Minibinder design against a DUF59 domain-containing protein

The target is a DUF59 domain-containing protein from Oceanispirochaeta.

Target sequence: MEDSLKDKKEIENSFFEQLGEIYDPEIMAPITDLGLIYRIELKEDKSVEVDFTLTYPGCPWGPVLEKSIRKTLKRKNEWLDDVKTSMVFDPPWQVQFAKEELRIAMGYPI

Starting binder sequence: SDYRREVLATFFALIPRAADFLIRNGDYTEPEFFEVLADNAEDLWDEFLEAVRNGGSLDDFFDYLREFFDRRR

Predicted complex (target, then binder):
Amino acid sequence: MEDSLKDKKEIENSFFEQLGEIYDPEIMAPITDLGLIYRIELKEDKSVEVDFTLTYPGCPWGPVLEKSIRKTLKRKNEWLDDVKTSMVFDPPWQVQFAKEELRIAMGYPI
Amino acid sequence: SDYRREVLATFFALIPRAADFLIRNGDYTEPEFFEVLADNAEDLWDEFLEAVRNGGSLDDFFDYLREFFDRRR
Repeated sequence: MEDSLKDKKEIENSFFEQLGEIYDPEIMAPITDLGLIYRIELKEDKSVEVDFTLTYPGCPWGPVLEKSIRKTLKRKNEWLDDVKTSMVFDPPWQVQFAKEELRIAMGYPI
Repeated sequence: SDYRREVLATFFALIPRAADFLIRNGDYTEPEFFEVLADNAEDLWDEFLEAVRNGGSLDDFFDYLREFFDRRR
């Protein structure tokens, strides 16, 4: 039980790291550093669920980011049967979700 | 690297210009354009890298983008 759960969390952490190569096209920063990935969950059926958001709800890049997430995880993890993405806006993204270094670079207070 | 990030930023800057042109002309709605882009982003990125390696102008690649999307209507 504990070893199986630890393995699951380690795999999920690796998915998060892999998504760090995907950039937000408007801010030009990794989507992981921006705090755009809300949830990653590996399922027993070898699918992974990814909840992600956008910096604002009307951003037209949503389908591009969604496909990039699916393709990145599938390419790097050929053993996965499916990558299920959900574009979510609750909670709405806030700049406080981004890493401190990135907030400073964007000109926000620490 | 700084070079890869700059090349990527240049590519991402050209996309909204093509979108604006095609949408203003009535050839695409915004959702249609970004759906086609989502399906073809890797191929378009590969074409951009090839153009950069061959010393192609940004204007020529912008024309390529417009023709690419026009063919897929």

Every structure and outcome here is a computed prediction, not a laboratory measurement.

1. The baseline, the best design so far, begins as the starting binder. With F to L at position 34 and E to S at position 35, does it still hold onto the target as well? Prediction: No, far less well. In binder helix 2, F34 rests against target P60 and W61, and E35 against target P63. Both swaps shrink these side chains, and the variant has no reliable placement on the target.

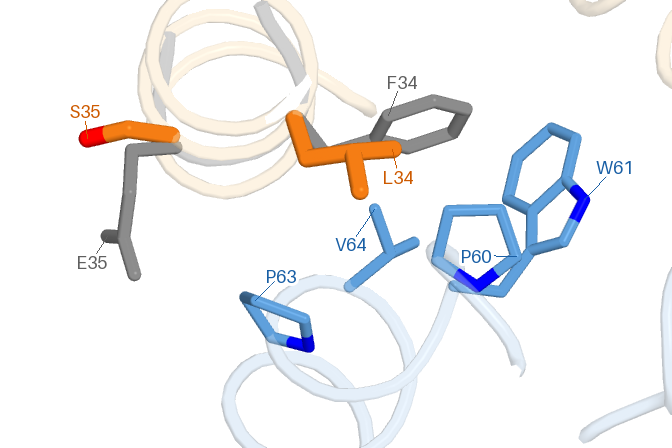
F to L at 34 and E to S at 35, overlaid on the baseline pose near target P60, W61 and P63, with old side chains gray, new ones orange and target residues blue. Only one of the repeated predictions is pictured each time, with dashes for its possible hydrogen bonds; the description keeps to bonds found in a majority of the models.

2. True or false: F to Q at position 34 with E to R at position 35 would outperform the baseline. Prediction: False, it would underperform badly. No dependable pose emerges. The binder loses an aromatic ring beside target P60 and W61 and reverses a charge beside target P63, and either could be responsible.

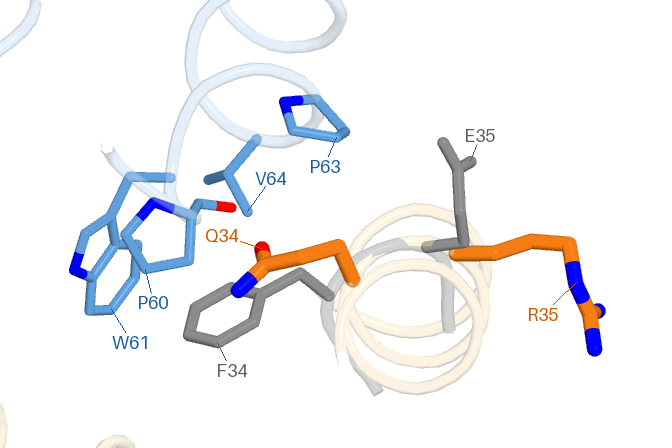
F to Q at 34 and E to R at 35, overlaid on the baseline pose near target P60, W61 and P63.

3. Suppose someone swaps A to E at position 38. Is that an upgrade? Prediction: No, a large downgrade. Binder A38, in helix 2, nestles against target P63 and V64. The variant finds no convincing fit, probably because this snug, nonpolar spot suits a methyl group better than a longer, charged side chain.

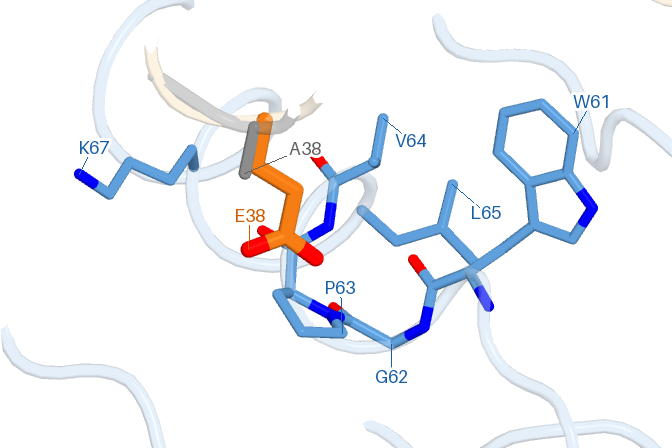
A to E at 38, overlaid on the baseline pose near target P63 and V64.

4. With D to E at position 39 and E to I at position 42, does the binder hold on as well as before? Prediction: No, much less well. In binder helix 2, D39 forms a salt bridge with target K67, while E42 only grazes target K71 and R75. Lengthening one acid and removing the other may spoil the match to these positive charges, but the resulting pose is too uncertain to tell.

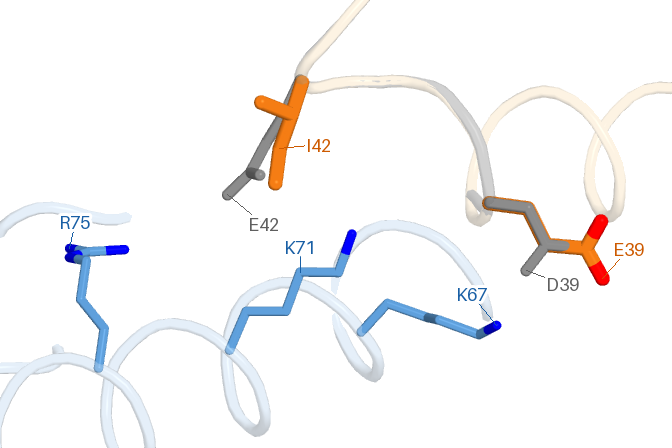
D to E at 39 and E to I at 42, overlaid on the baseline pose near target K67, K71 and R75.

5. True or false: F to Q at position 34, on its own, would beat the baseline. Prediction: False, it would fall far behind. This swap alone is enough to leave the placement uncertain. Since the pair containing leucine also fares poorly, target P60 and W61 seem to favor an aromatic partner here.

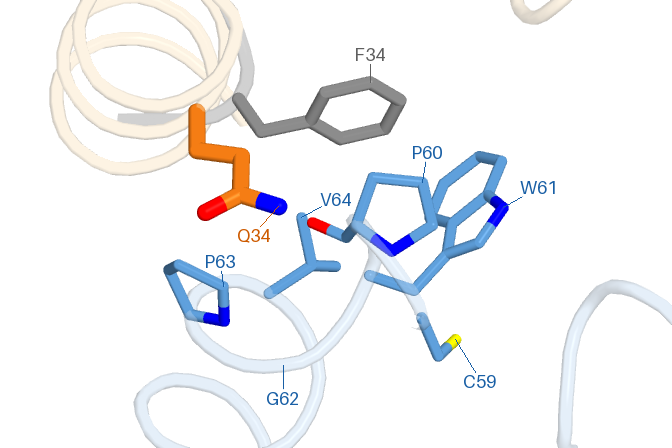
F to Q at 34, overlaid on the baseline pose near target P60 and W61.

6. Would swapping L to F at position 37 and A to L at position 38 be an upgrade? Prediction: No, a steep downgrade. In binder helix 2, L37 lies against target W61 and V64, and A38 against target P63 and V64. Both replacements are hydrophobic but bulkier, so crowding may explain why no trustworthy pose remains.

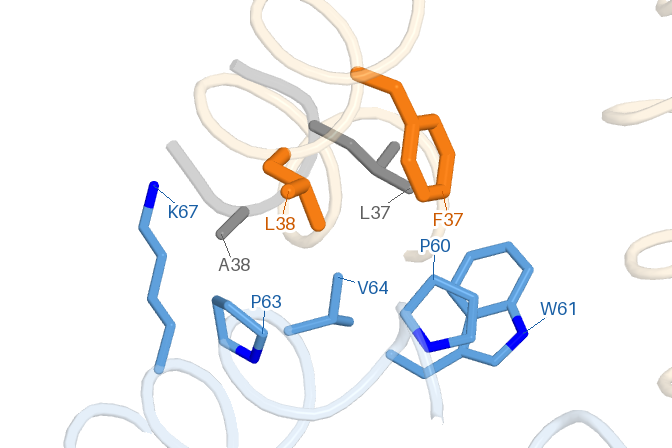
L to F at 37 and A to L at 38, near target W61, P63 and V64.

7. Does the binder keep its hold with E to Q at position 35? Prediction: No, it holds on far less well. Glutamine keeps the shape but drops the charge, and the model can no longer place the binder confidently. The acid may matter, though binder E35's packing against target P63 does not explain why.

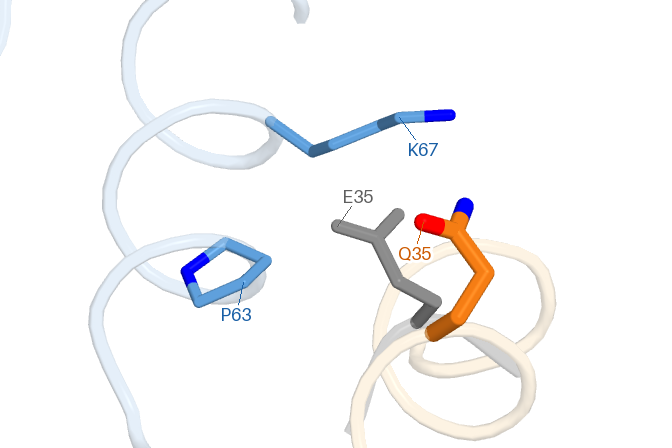
E to Q at 35, overlaid on the baseline pose near target P63 and K67.

8. True or false: E to D at position 30 would outperform the baseline. Prediction: False, it would do much worse. Binder E30, in helix 2, leans on target P60, and the variant lacks a reliable pose. Aspartate keeps the charge but is shorter and less suited to helices, so reach or helix stability may be the issue.

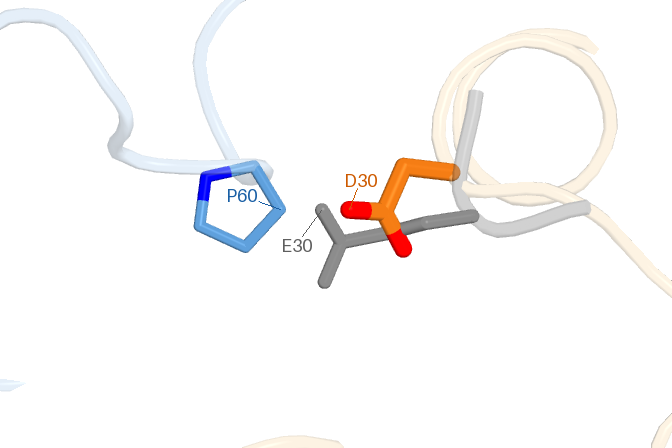
E to D at 30, overlaid on the baseline pose near target P60.

9. Suppose someone swaps R to Y at position 4. Is that an upgrade? Prediction: Yes, an upgrade. Binder R4, in helix 1, has no lasting contact with the target, whereas Y4 brushes target E21 and Y23. The ring may extend the interface, although such light contact only partly explains the gain. Y4 joins the baseline.

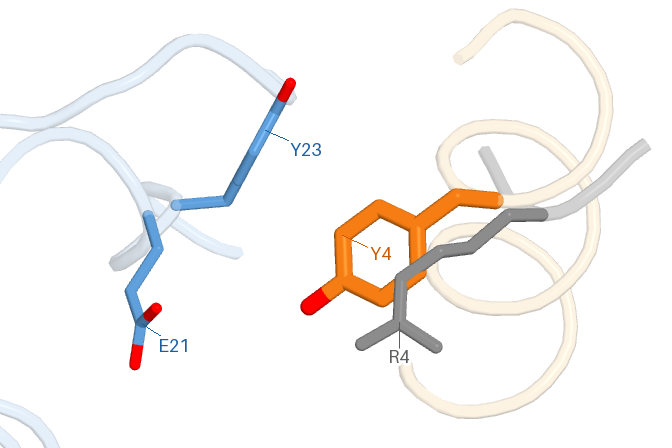
R to Y at 4, near target E21 and Y23.

10. With R to E at position 5 and I to V at position 15, does the binder hold on as well as the new baseline? Prediction: No, far less well. In binder helix 1, R5 lies along target Y23 and M28, and I15 touches target W61. The variant has no dependable placement, and this step cannot separate the charge reversal from the shortened hydrophobic side chain.

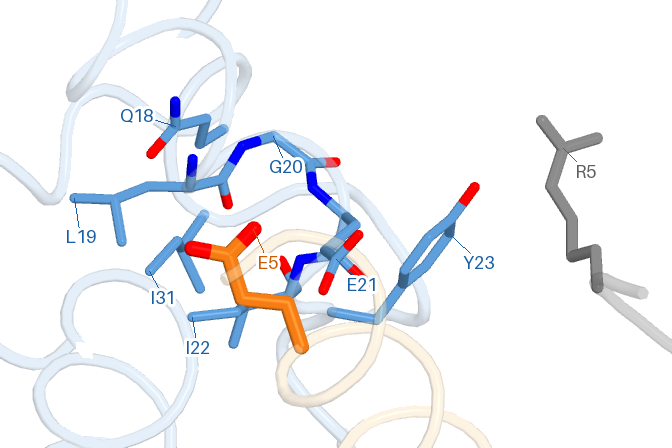
R to E at 5, overlaid on the baseline pose near target E21 and Y23.

11. True or false: E to N at position 30 with D to E at position 39 would beat the baseline. Prediction: False, it would trail by a wide margin. No convincing pose is found. Like aspartate, asparagine may be too short to sit well on target P60, while the longer acid could disturb the salt bridge to target K67.

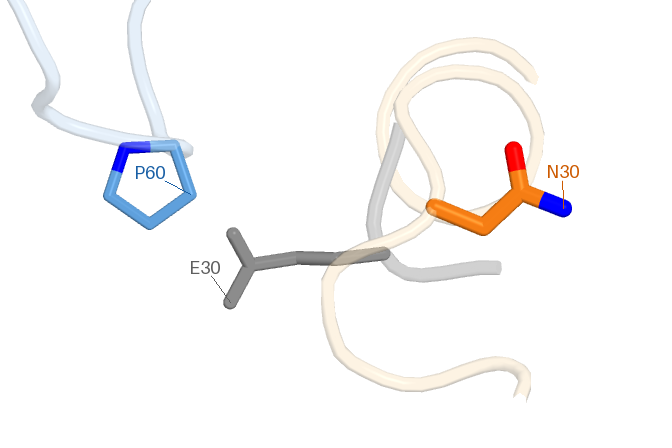
E to N at 30, overlaid on the baseline pose near target P60.

12. Would swapping A to Q at position 38 and A to L at position 41 be an upgrade? Prediction: No, a large downgrade. The pose becomes uncertain. Binder A41, in helix 2, has no regular target contact to lose. Suspicion falls on position 38, where every larger residue tried against target P63 and V64 comes with a poor result, but this pair cannot prove it.

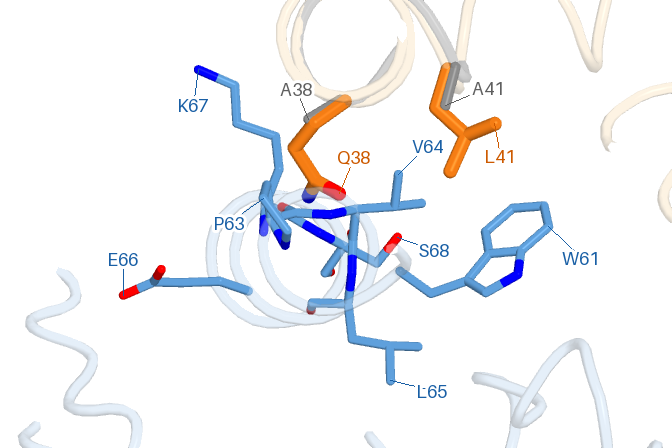
A to Q at 38 and A to L at 41, overlaid on the baseline pose near target P63, V64 and K67.

13. Does the binder hold on as well with F to L at position 12 and I to A at position 15? Prediction: No, much less well. In binder helix 1, F12 spans target P25, M28 and W61, and I15 also meets W61. Trimming both probably leaves this hydrophobic patch poorly covered, and the variant has no reliable fit.

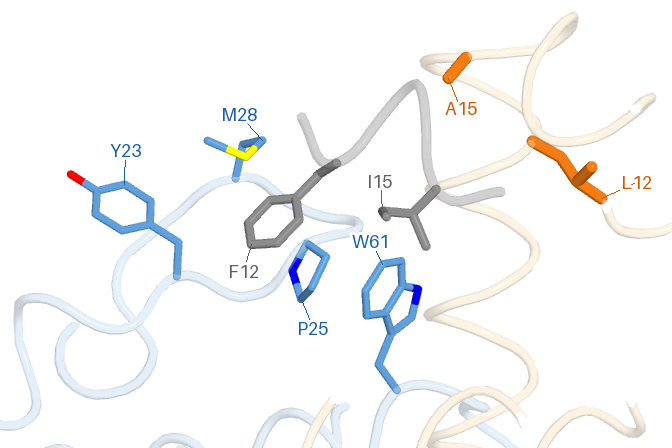
F to L at 12 and I to A at 15, overlaid on the baseline pose near target P25, M28 and W61.

14. True or false: A to Y at position 41 with D to I at position 70 would outperform the baseline. Prediction: True, it would outperform it. Binder Y41 reaches target V64, which alanine does not, while position 70 in helix 3 has no steady target contact either way. Binder E42 also trades a salt bridge with target K71 for packing against it. The ring's added hydrophobic contact is a plausible cause, but neither swap is tested alone. Both enter the baseline.

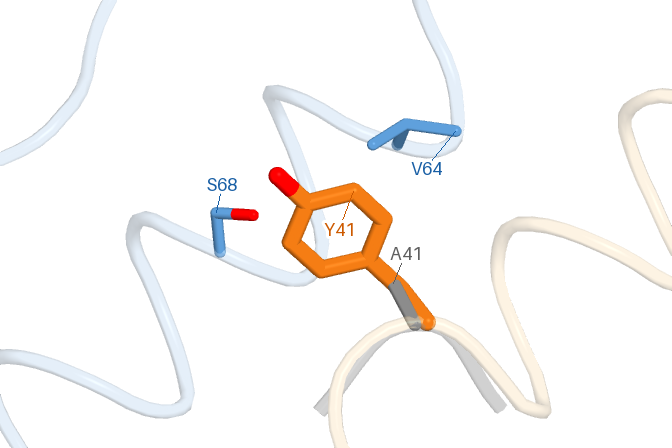
A to Y at 41, near target V64 and S68.

15. Suppose someone swaps P to E at position 16 and E to D at position 42. Is that an upgrade? Prediction: Yes, a large upgrade. Binder E16 keeps proline's packing on target W61 and adds a hydrogen bond to it, despite nearing the like charge of target E26. Removing proline may also steady helix 1. Binder E42 packs against target K71 and forms a salt bridge with target R75, whereas the shorter D42 bridges to K71. Elsewhere, binder Y4 gains a hydrogen bond to the backbone of target E21, and binder L8 loses touch with target M28. The credit cannot be divided, and both swaps are carried forward.

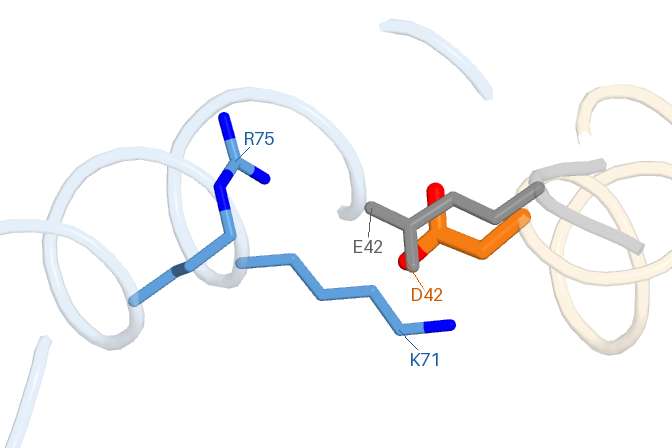
E to D at 42, near target K71 and R75.

16. With only R to E at position 5, does the binder hold on as well as this baseline? Prediction: Yes, about as well. Binder R5 packs against target Y23 and M28 and hydrogen-bonds to the M28 backbone. E5 gives up M28 but keeps the Y23 packing and hydrogen-bonds to that residue, apparently an even trade. This casts suspicion on valine 15 in step 10, although the baseline has since changed. R5 stays.

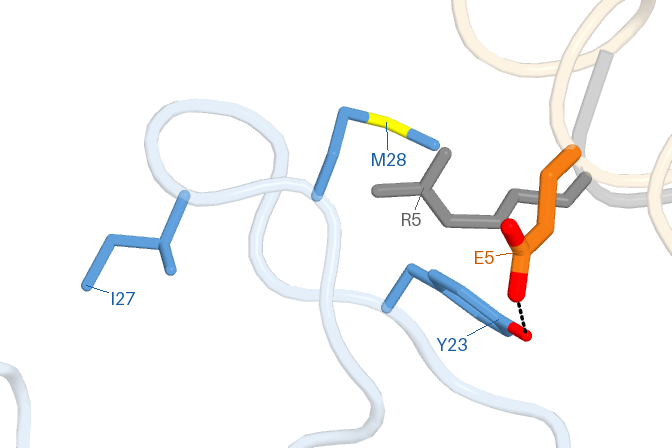
R to E at 5, near target Y23, I27 and M28.

17. True or false: R to E at position 5 with A to S at position 51 would beat the baseline. Prediction: False, the two would roughly tie. Binder E5 again trades its contacts with target M28 for a hydrogen bond to target Y23. Position 51, in helix 2, makes no consistent target contact as either residue, which may explain its indifference. Neither swap is kept.

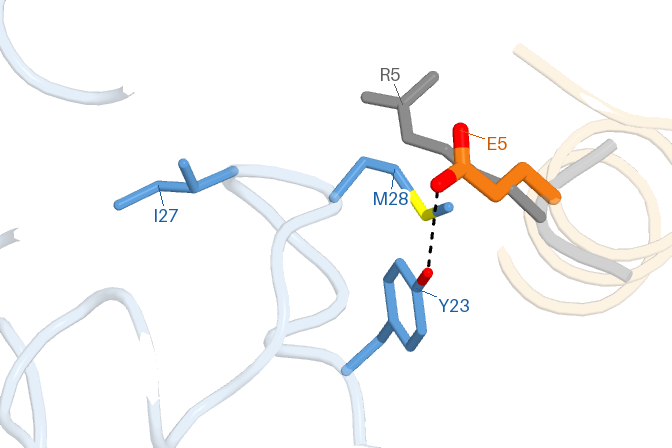
R to E at 5, near target Y23, I27 and M28.

The best design comes from step 15 and carries Y4, E16, Y41, D42 and I70. It has a confidently modelled interface and is predicted to bind far better than the start.

Final binder sequence: SDYYREVLATFFALIERAADFLIRNGDYTEPEFFEVLADNYDDLWDEFLEAVRNGGSLDDFFDYLREFFIRRR

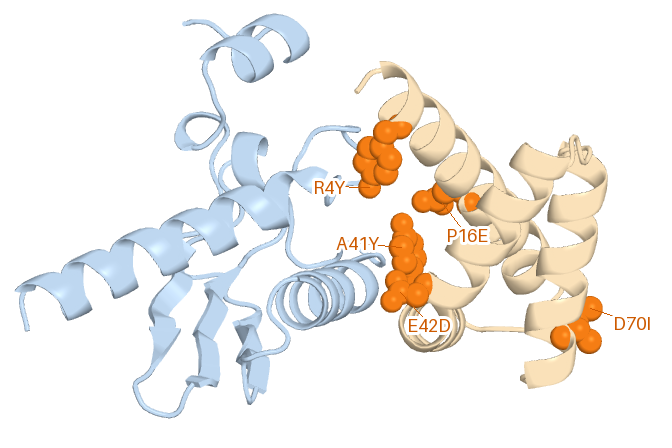
The final complex, with the target pale blue, the binder pale orange and side chains that differ from the start as orange spheres.

The predictions favor a close hydrophobic fit around target W61, supplied by binder F12, I15, F34 and L37, with F12 also covering target P25 and M28. They favor a small alanine at 38 against target P63 and V64, and glutamate at 30 and 35, though the contacts leave the preference at 35 unexplained.

Around this core, they favor tyrosine at 4 beside target E21 and Y23. The best design also has tyrosine at 41 on target V64, glutamate at 16 hydrogen-bonded to target W61, and aspartates at 39 and 42 paired with target K67 and K71, although none of these is tested alone. Position 5 accepts arginine or glutamate in that design. The changes to avoid are removing the ring at 34, enlarging 38, shortening 30 and removing the acid at 35 and, on the weaker evidence of paired swaps, trimming 12 or 15, enlarging 37 and lengthening 39.